User: The site on this PIN domain protein from a Bacteroidota bacterium looks chemically mixed. Greasy patches around Ile111, Pro126, Leu128 and Ile136 lie close to charged Asp3 and Glu132, with exposed backbone between them. How does one binder surface satisfy all that? Here are the sequences, numbered sequentially along each chain.

Target: MKDKLFLDTNVVVDLLGERVPFYESVAKIATLADKGEIQLVVSALTYSTVFYLLSRFEDKEVVKEKIRKFKVIAETSDLTSKVIDKGLLSKFGDFEDSLQYYCAVNSECSILITRNGKDFKESEIPVLTPYEYLNIWNTK

Starting nanobody: QVQLQESGGGLVQAGGSLRLSCAASGSVLSNAVSTWYRQAPGKQREWVATMYPDGRTKYASSVEGRFTLSRDNAKNTVYLQMNSLKPEDTAVYYCNLYWNGRQYWGQGTQVTVSS

The two are predicted to dock like this:
Amino acid sequence: MKDKLFLDTNVVVDLLGERVPFYESVAKIATLADKGEIQLVVSALTYSTVFYLLSRFEDKEVVKEKIRKFKVIAETSDLTSKVIDKGLLSKFGDFEDSLQYYCAVNSECSILITRNGKDFKESEIPVLTPYEYLNIWNTK
Amino acid sequence: QVQLQESGGGLVQAGGSLRLSCAASGSVLSNAVSTWYRQAPGKQREWVATMYPDGRTKYASSVEGRFTLSRDNAKNTVYLQMNSLKPEDTAVYYCNLYWNGRQYWGQGTQVTVSS
């Protein structure tokens, strides 16, 4: 069964904003998805945050094009009423993280990718940084 | 392809101990995420514990303090030491491995805890 990775919002911002030192690892994960070796999922919520943050430094049409290209290699998990209900009942310290987590659960993601696993300490899905995920990758 | 074989299940009285083993068909554990799940009849599958490649472990609150993960990389085996067993620990225990972009499952081993 092929890995299905949920990327949290900061990981997507690192990729599309080319933010060092995190960009390199995320770009390699994006390459694996582009080759069809893994599947990527993000929350629909991620796109509004990405657009807001990157538009502060880049032309809005350039940012839209980056998002369009990213949507070619990643599936979007809808933010449904059920996801919101589960987030409101959860023990996650950050509400936005809880919404992302339940988007990952609903999309049947096998691994959650984040900069910092402490943000998702309540997760029952394995949580890895981009670098840690690449370390479990073996092409031999 | 990685194959997983669980063993060590059985019948034990409450308060007793069992050690489950999950043997992998290759030298993969130092680069893998190893997870135990369990499923009681008529219930949803429940996460039990995870060991990360660097050896970090994480446990469900229902088993923390009673269950301990370890591994032997030379034998390609992950162990779940289960102490102070309770009737509610009764389930089929499944080993799971995330490696090289793939997820692998064992067939499961039955654990039955009697009062």
């Amino acid at each position: 069964m092929k890995d299905k990775l949920f990327l949290d919002t900061n990981v997507v911002v690192d990729l599309l904003g080319e933010r060092v030192p995190f960009y390199e690892s995320v770009a390699k994960i994006a390459t694996l998805a582009d080759k069809g070796e893994i599947q990527l999922v993000v929350s629909a919520l991620t796109y509004s945050t990405v657009f807001y943050l990157l538009s502060r430094f880049e032309d809005k049409e350039v940012v839209k094009e980056k998002i369009r290209k990213f949507k070619v290699i990643a599936e979007t998990s809808d933010l449904t009423s059920k996801v919101i209900d589960k987030g409101l009942l959860s023990k996650f310290g950050d509400f936005e993280d809880s919404l992302q987590y339940y988007c990952a659960v609903n999309s049947e993601c096998s691994i959650l990718i984040t900069r910092n696993g402490k943000d998702f300490k309540e997760s029952e899905i394995p949580v890895l940084t981009p670098y840690e995920y690449l370390n479990i990758w073996n092409t031999k | 392809q990685v194959q997983l074989q669980e063993s060590g299940g059985g019948l034990v009285q409450a308060g007793g101990s069992l050690r489950l083993s999950c043997a992998a068909s290759g030298s993969v554990l130092s680069n893998a995420v190893s997870t135990w799940y369990r499923q009681a009849p008529g219930k949803q599958r429940e996460w039990v514990a995870t060991m990360y490649p660097d050896g970090r472990t994480k446990y469900a609150s229902s088993v923390e303090g009673r269950f301990t993960l370890s591994r032997d990389n030379a034998k390609n085996t992950v162990y779940l030491q289960m102490n102070s067993l309770k009737p509610e620990d009764t389930a089929v225990y499944y080993c799971n491995l995330y490696w090289n972009g793939r997820q692998y499952w064992g067939q499961g081993t039955q654990v039955t805890v009697s009062s």

Expert: It has to pair greasy side chains with greasy patches while giving the charges and exposed backbone suitable partners. Everything here is computed, not measured: a model supplies the structures, and binding effects are judged in silico from its own rating of the interface. Each variant is compared with the parent, the best design so far.

User: Start in CDR2 with Pro53→Tyr. Pro53 packs against the target's Ile136, on a helix near its C-terminus. What does the mutation do?

Expert: Computed binding goes up, and this variant becomes the parent. Tyr53 still packs on Ile136, but also reaches Glu132 and Asn135 and hydrogen-bonds to Asn135. The likely benefit is a larger aromatic surface with a polar group at its end, suited to a helix face that is part greasy, part polar.

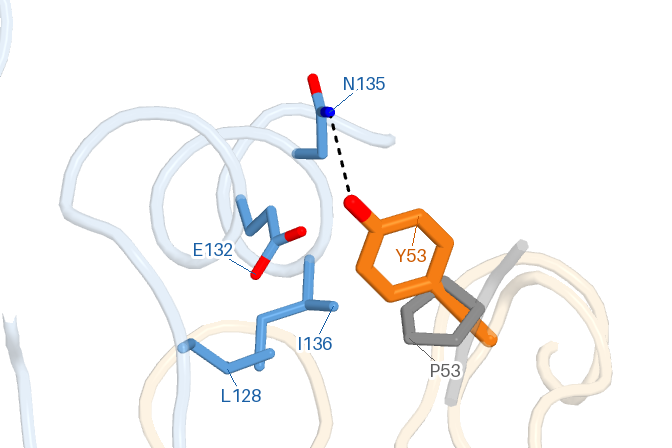
Pro53→Tyr, with the old side chain in gray, the new one in orange and target residues including Glu132, Asn135 and Ile136 in blue. Dashes in these pictures mark polar contacts in a single prediction; the discussion ignores those that don't recur across predictions.

User: Now CDR3, with Tyr98→His/Arg102→Leu. Tyr98 packs on Ser110, Ile111 and Pro126 and hydrogen-bonds to the backbone of Ser110. Arg102 only grazes Met1, Lys2 and Asp3.

Expert: Predicted affinity is higher, so both mutations are carried forward. His98 gives up Pro126 but gains a hydrogen bond to Asp3, while Leu102 packs on Lys2. A polar ring beside an acidic residue is a plausible gain, though the pair doesn't show which mutation matters more.

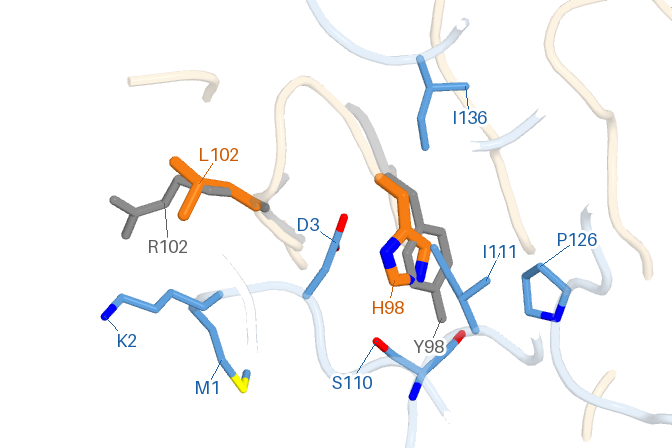
Tyr98→His/Arg102→Leu beside target residues including Asp3, Ser110, Ile111 and Lys2.

User: Next door is Gly101→Leu/Leu102→Arg. Gly101 has no side chain and pairs with Asp3 backbone to backbone; Leu102 packs on Lys2.

Expert: This variant is the new parent: computed binding goes up again. Leu101 keeps the backbone pairing and packs among Leu32, Glu37, Ile38, Tyr133 and Trp137. Arg102 now packs on Met1, and the backbone of Gln103 gains a hydrogen bond to Asp3. Filling a largely greasy pocket probably helps, but Arg102 changes at the same time, so the credit stays shared.

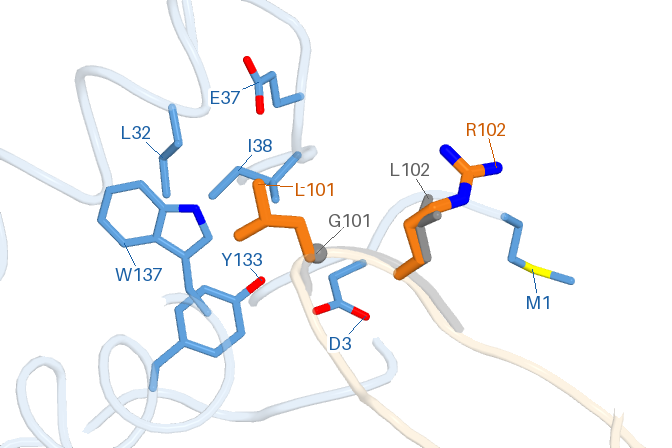
Gly101→Leu/Leu102→Arg near target residues Met1, Asp3, Leu32, Ile38, Tyr133 and Trp137.

User: Back in CDR2, consider Tyr52→Val. Tyr52 packs on Pro126 and Leu128, and its side chain hydrogen-bonds to the backbone of Val127.

Expert: Predicted affinity is much lower, and the parent stays. The model settles on no trustworthy placement, so there are no new contacts to read. Val is greasy enough for Pro126 and Leu128, but it is smaller and cannot make the side-chain hydrogen bond, which may be the cost.

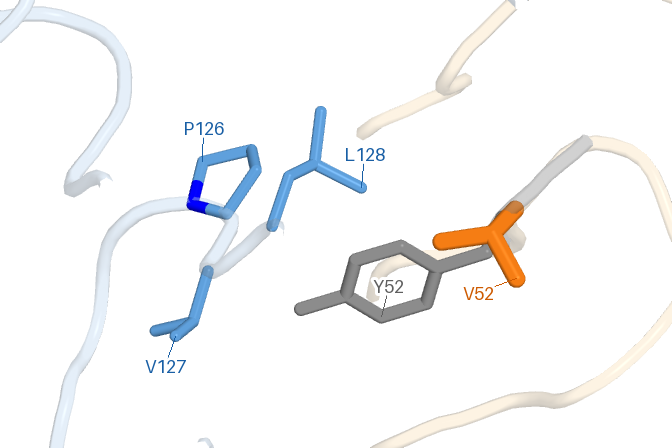
Tyr52→Val, laid onto the parent's pose, near target residues Pro126, Val127 and Leu128.

User: What about Tyr52→Lys/Tyr53→Leu? Tyr52 has the contacts just described; Tyr53 packs on Glu132, Asn135 and Ile136 and hydrogen-bonds to Asn135.

Expert: Computed binding goes down sharply, leaving the parent in place. Again the predicted complex is too uncertain to give contacts. Both aromatic rings are gone, and a charged Lys is a poor match for Pro126 and Leu128, but the pair cannot divide the blame.

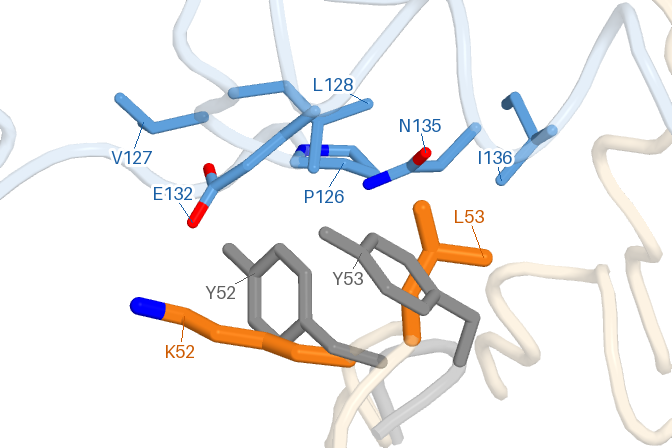
Tyr52→Lys/Tyr53→Leu, laid onto the parent's pose, near target residues Pro126, Leu128, Glu132, Asn135 and Ile136.

User: Tyr53→Ile/Leu101→Phe keeps both positions greasy. The parent's Tyr53 holds the helix as before, and Leu101 fills its pocket from Leu32 to Trp137.

Expert: A large drop in computed binding; the parent is retained. Ile53 still packs on Asn135 and Ile136 but loses Glu132 and the hydrogen bond. Phe101 keeps the backbone pairing with Asp3 and most of the pocket, trading Glu37 for Ile136. Ile's lack of a polar group may contribute, yet such modest contact changes don't fully explain so big a fall.

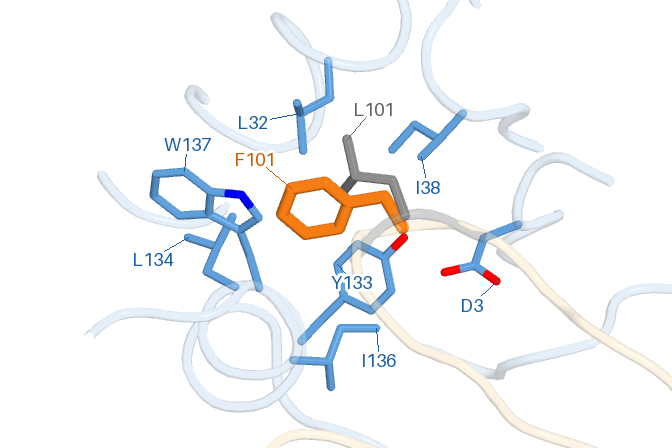
Leu101→Phe, from the variant Tyr53→Ile/Leu101→Phe, near target residues Leu32, Ile38, Tyr133, Ile136 and Trp137.

User: Does His98→Lys suit the acidic side of the site? His98 hydrogen-bonds to Asp3 and to the backbone of Ser110, and packs on Ser110 and Ile111.

Expert: Predicted affinity falls a long way, so His98 remains in the parent. No reliable pose emerges. Lys could in principle attract Asp3, so charge alone doesn't account for the result; one possibility is that a long, charged chain fits poorly against Ile111.

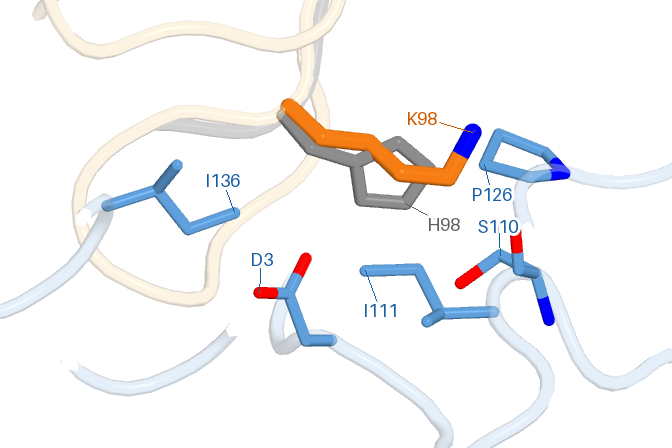
His98→Lys, laid onto the parent's pose, near target residues Asp3, Ser110 and Ile111.

User: In CDR1, take Val33→Thr/Thr35→Val. Val33 packs on Pro126, Leu128 and Ile136; Thr35 makes only slight contact with Pro126.

Expert: The parent holds, with computed binding far lower for this variant. The model offers no dependable placement. Thr33 is more polar than Val, a likely mismatch for three greasy neighbors, but Thr35 changes too and neither mutation is tested alone.

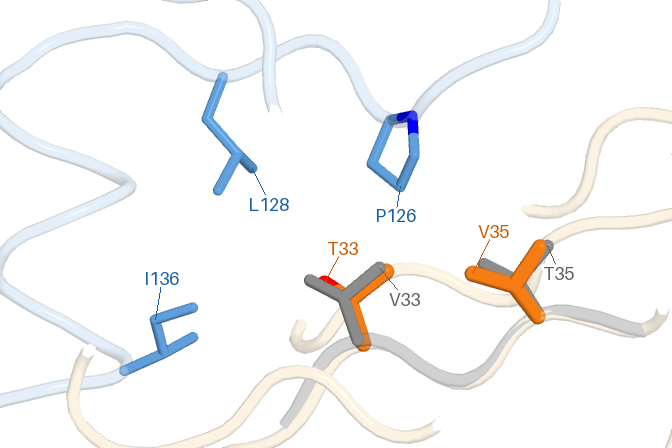
Val33→Thr/Thr35→Val, laid onto the parent's pose, near target residues Pro126, Leu128 and Ile136.

User: Then Thr50→Leu/Arg56→Asn, both in CDR2. Thr50 just brushes Pro126, while Arg56 forms a salt bridge with Glu132.

Expert: Predicted affinity is far lower and the parent is unchanged. With no confident placement, new contacts can't be listed. Asn is uncharged and cannot replace the salt bridge, which is a reasonable suspect, although this pair leaves the role of Leu50 open.

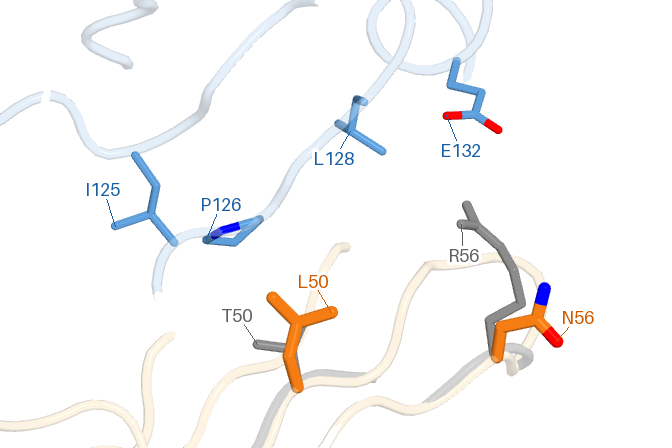
Thr50→Leu/Arg56→Asn, laid onto the parent's pose, near target residues Pro126 and Glu132.

User: How does Tyr53→His/Asn100→Phe fare? Tyr53 makes its usual helix contacts, and Asn100 in CDR3 pairs backbone to backbone with Ile136.

Expert: Computed binding goes down by a wide margin, and the parent stands. The binder is modelled in a different place: His53 packs on Lys28 and Leu32 and hydrogen-bonds to Asn138, while Phe100 packs among Leu15, Leu16, Ala30, Phe70 and Ile73. Phe may be drawn to that greasy region, at the expense of the original site.

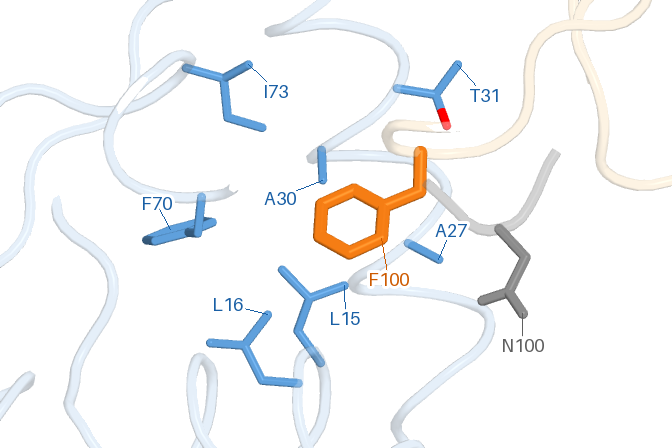
Asn100→Phe, from the variant Tyr53→His/Asn100→Phe, with the old binder laid onto the new pose near target residues Leu15, Leu16, Phe70 and Ile73.

User: Tyr53→Ser changes that position by itself. Tyr53 packs on Glu132, Asn135 and Ile136 and hydrogen-bonds to Asn135.

Expert: On its own, it brings a large loss in predicted affinity; Tyr53 stays in the parent. Ser53 hardly meets Ile136, and two contacts elsewhere vanish: Asn31 to the backbone of Asn135, and Arg102 to Met1. Ser is polar but probably too small to cover this helix face.

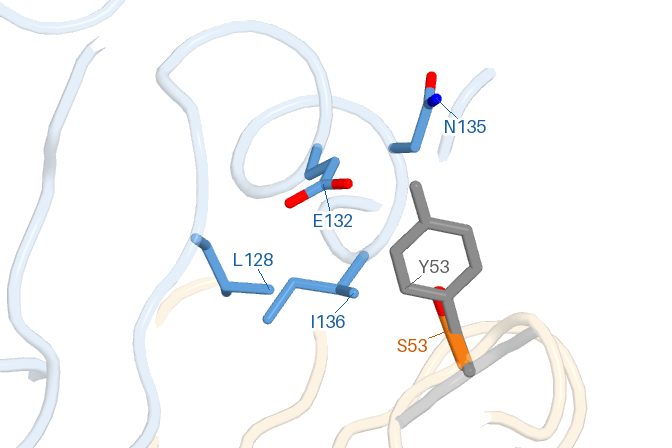
Tyr53→Ser near target residues Glu132, Asn135 and Ile136.

User: At the end of CDR3, try Gln103→Lys. Gln103 packs on Met1, and its backbone hydrogen-bonds with Met1 and Asp3.

Expert: Computed binding drops steeply, so the parent keeps Gln103. No trustworthy pose is available. Since the hydrogen bonds involve backbone, which Lys also has, the old contacts don't explain the size of the effect.

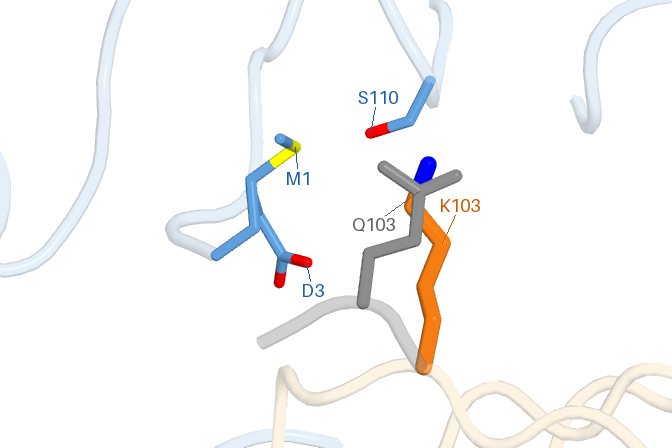
Gln103→Lys near target residues Met1 and Asp3.

User: Tyr53→Pro/Leu101→Ile restores the starting residue at 53 and reshapes the pocket residue. Tyr53 and Leu101 have the same contacts as before.

Expert: The result is a much lower predicted affinity, with no change of parent. Pro53 scarcely reaches Ile136, whereas Ile101 retains every contact listed for Leu101. Arg102 leaves Met1 for Lys2 and a salt bridge with Glu37. Losing the large aromatic at 53 is a likely factor, but Ile101 can't be cleared.

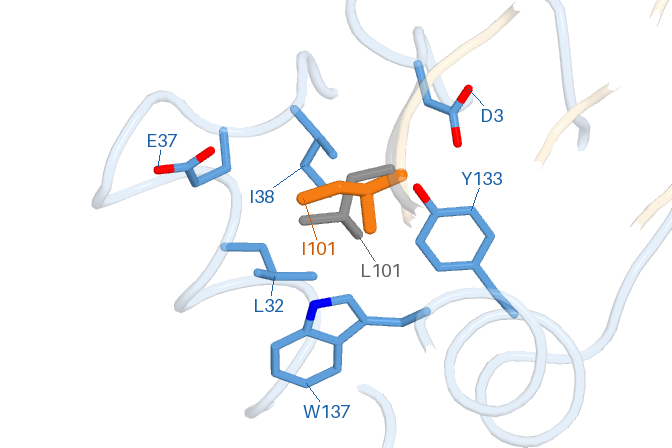
Leu101→Ile, from the variant Tyr53→Pro/Leu101→Ile, near target residues Asp3, Leu32, Glu37, Ile38, Tyr133 and Trp137.

User: Tyr52→Trp/Leu101→Ile keeps an aromatic at 52. Tyr52 packs on Pro126 and Leu128 and bonds to the backbone of Val127; Leu101 sits in its pocket.

Expert: Computed binding is again far below the parent, which remains. The pose is too uncertain to interpret. Trp is aromatic but bulkier and lacks Tyr's hydroxyl, so size or lost polarity could matter; Ile101 may also contribute.

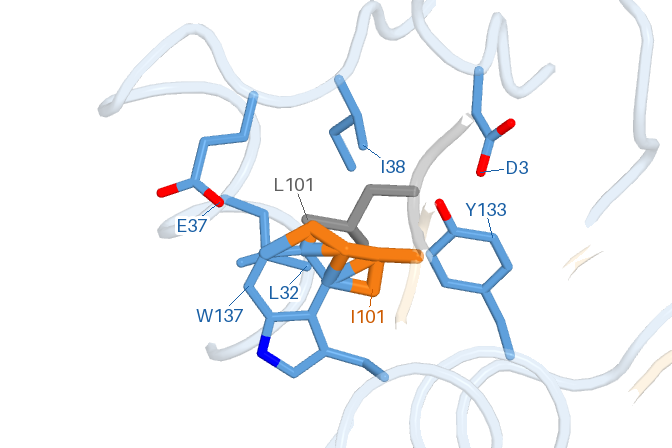
Leu101→Ile, from the variant Tyr52→Trp/Leu101→Ile, near target residues Asp3, Leu32, Ile38, Tyr133 and Trp137.

User: Consider His98→Asn/Arg102→Gln, two uncharged polar replacements. His98 contacts Asp3, Ser110 and Ile111, and Arg102 packs on Met1.

Expert: Predicted affinity is lower, clearly but not drastically, and the parent survives. Asn98 keeps the hydrogen bond to Asp3 and touches Ile111, but loses Ser110. Gln102 still packs on Met1, and its backbone now bonds to Asp3 while that of Gln103 no longer does. Asn's smaller side chain may explain part of the loss.

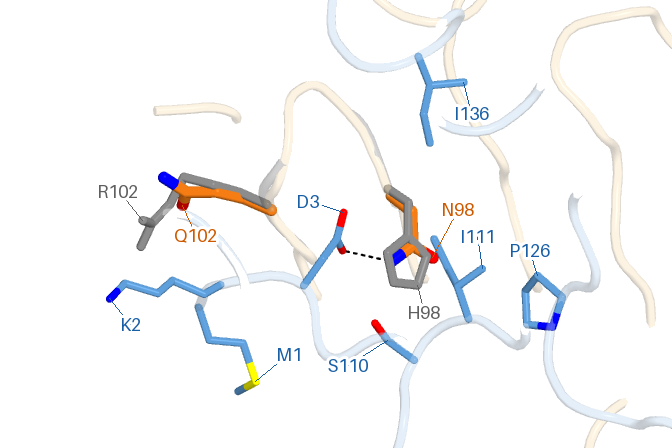
His98→Asn/Arg102→Gln near target residues Met1, Asp3, Ser110 and Ile111.

User: And Leu101→Ile/Arg102→Ser? Leu101 occupies the pocket, and Arg102 packs on Met1.

Expert: Computed binding goes down heavily; the parent is kept. Ile101 preserves all the listed contacts, while Ser102 only skims Met1 and Asp3. Ser is much smaller than Arg, but losing one packing contact seems too little to explain such a fall.

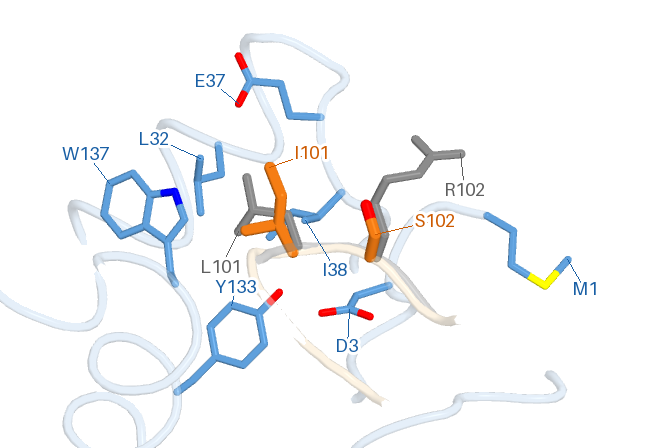
Leu101→Ile/Arg102→Ser near target residues Met1, Asp3, Leu32, Ile38, Tyr133 and Trp137.

User: Finally for CDR2, Arg56→Asn alone. Arg56 holds Glu132 through a salt bridge.

Expert: Predicted affinity is far lower, so the parent is not replaced. Asn56 finds no steady partner, the binder shifts, and contacts from Asn31 and Val33 are lost. Removing the positive charge opposite Glu132 is the likely cause, and this mutation alone is enough for a large loss.

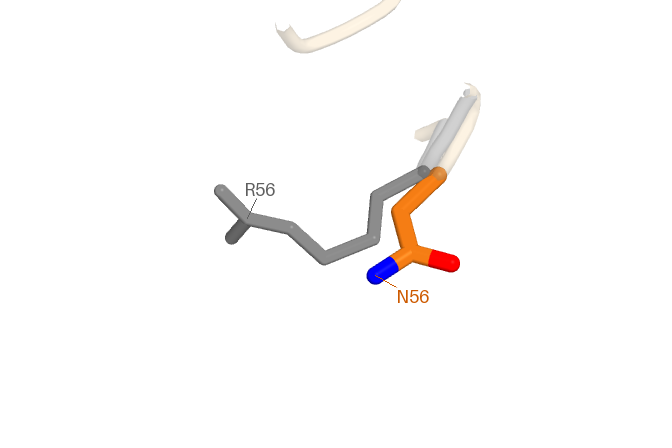
Arg56→Asn, with the old binder laid onto the new pose and no target residue close enough to be drawn.

User: So which design comes out on top?

Expert: The parent carrying Tyr53, His98 and Leu101, with Arg102 as at the start. Its computed binding is far above the starting design's.

Best design: QVQLQESGGGLVQAGGSLRLSCAASGSVLSNAVSTWYRQAPGKQREWVATMYYDGRTKYASSVEGRFTLSRDNAKNTVYLQMNSLKPEDTAVYYCNLHWNLRQYWGQGTQVTVSS

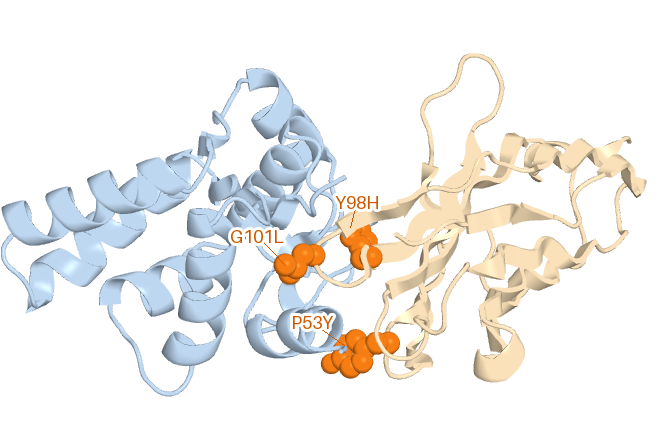
The whole complex, with the target in pale blue, the binder in pale orange and the side chains that differ from the start as orange spheres.

User: What does this target want from a binder, then?

Expert: The predictions favor a large aromatic with a polar end at 53, against Glu132, Asn135 and Ile136; Ser alone is too little. They also favor Tyr at 52, for Pro126, Leu128 and the backbone of Val127, and a positive Arg at 56 for Glu132. At 98, His suits Asp3 and Ser110, and Lys is best avoided.

Leu101 fits the greasy pocket, but its gain came alongside Arg102. Ile and Phe there appear only in losing pairs, so neither is judged alone. Val33 likewise looks suited to its greasy neighbors, without an isolated test. Keep Gln103 over Lys, even though the reason is unclear. Above all, matching contacts is not sufficient: Ile101 keeps those of Leu101, yet every variant containing it is predicted to bind far less well.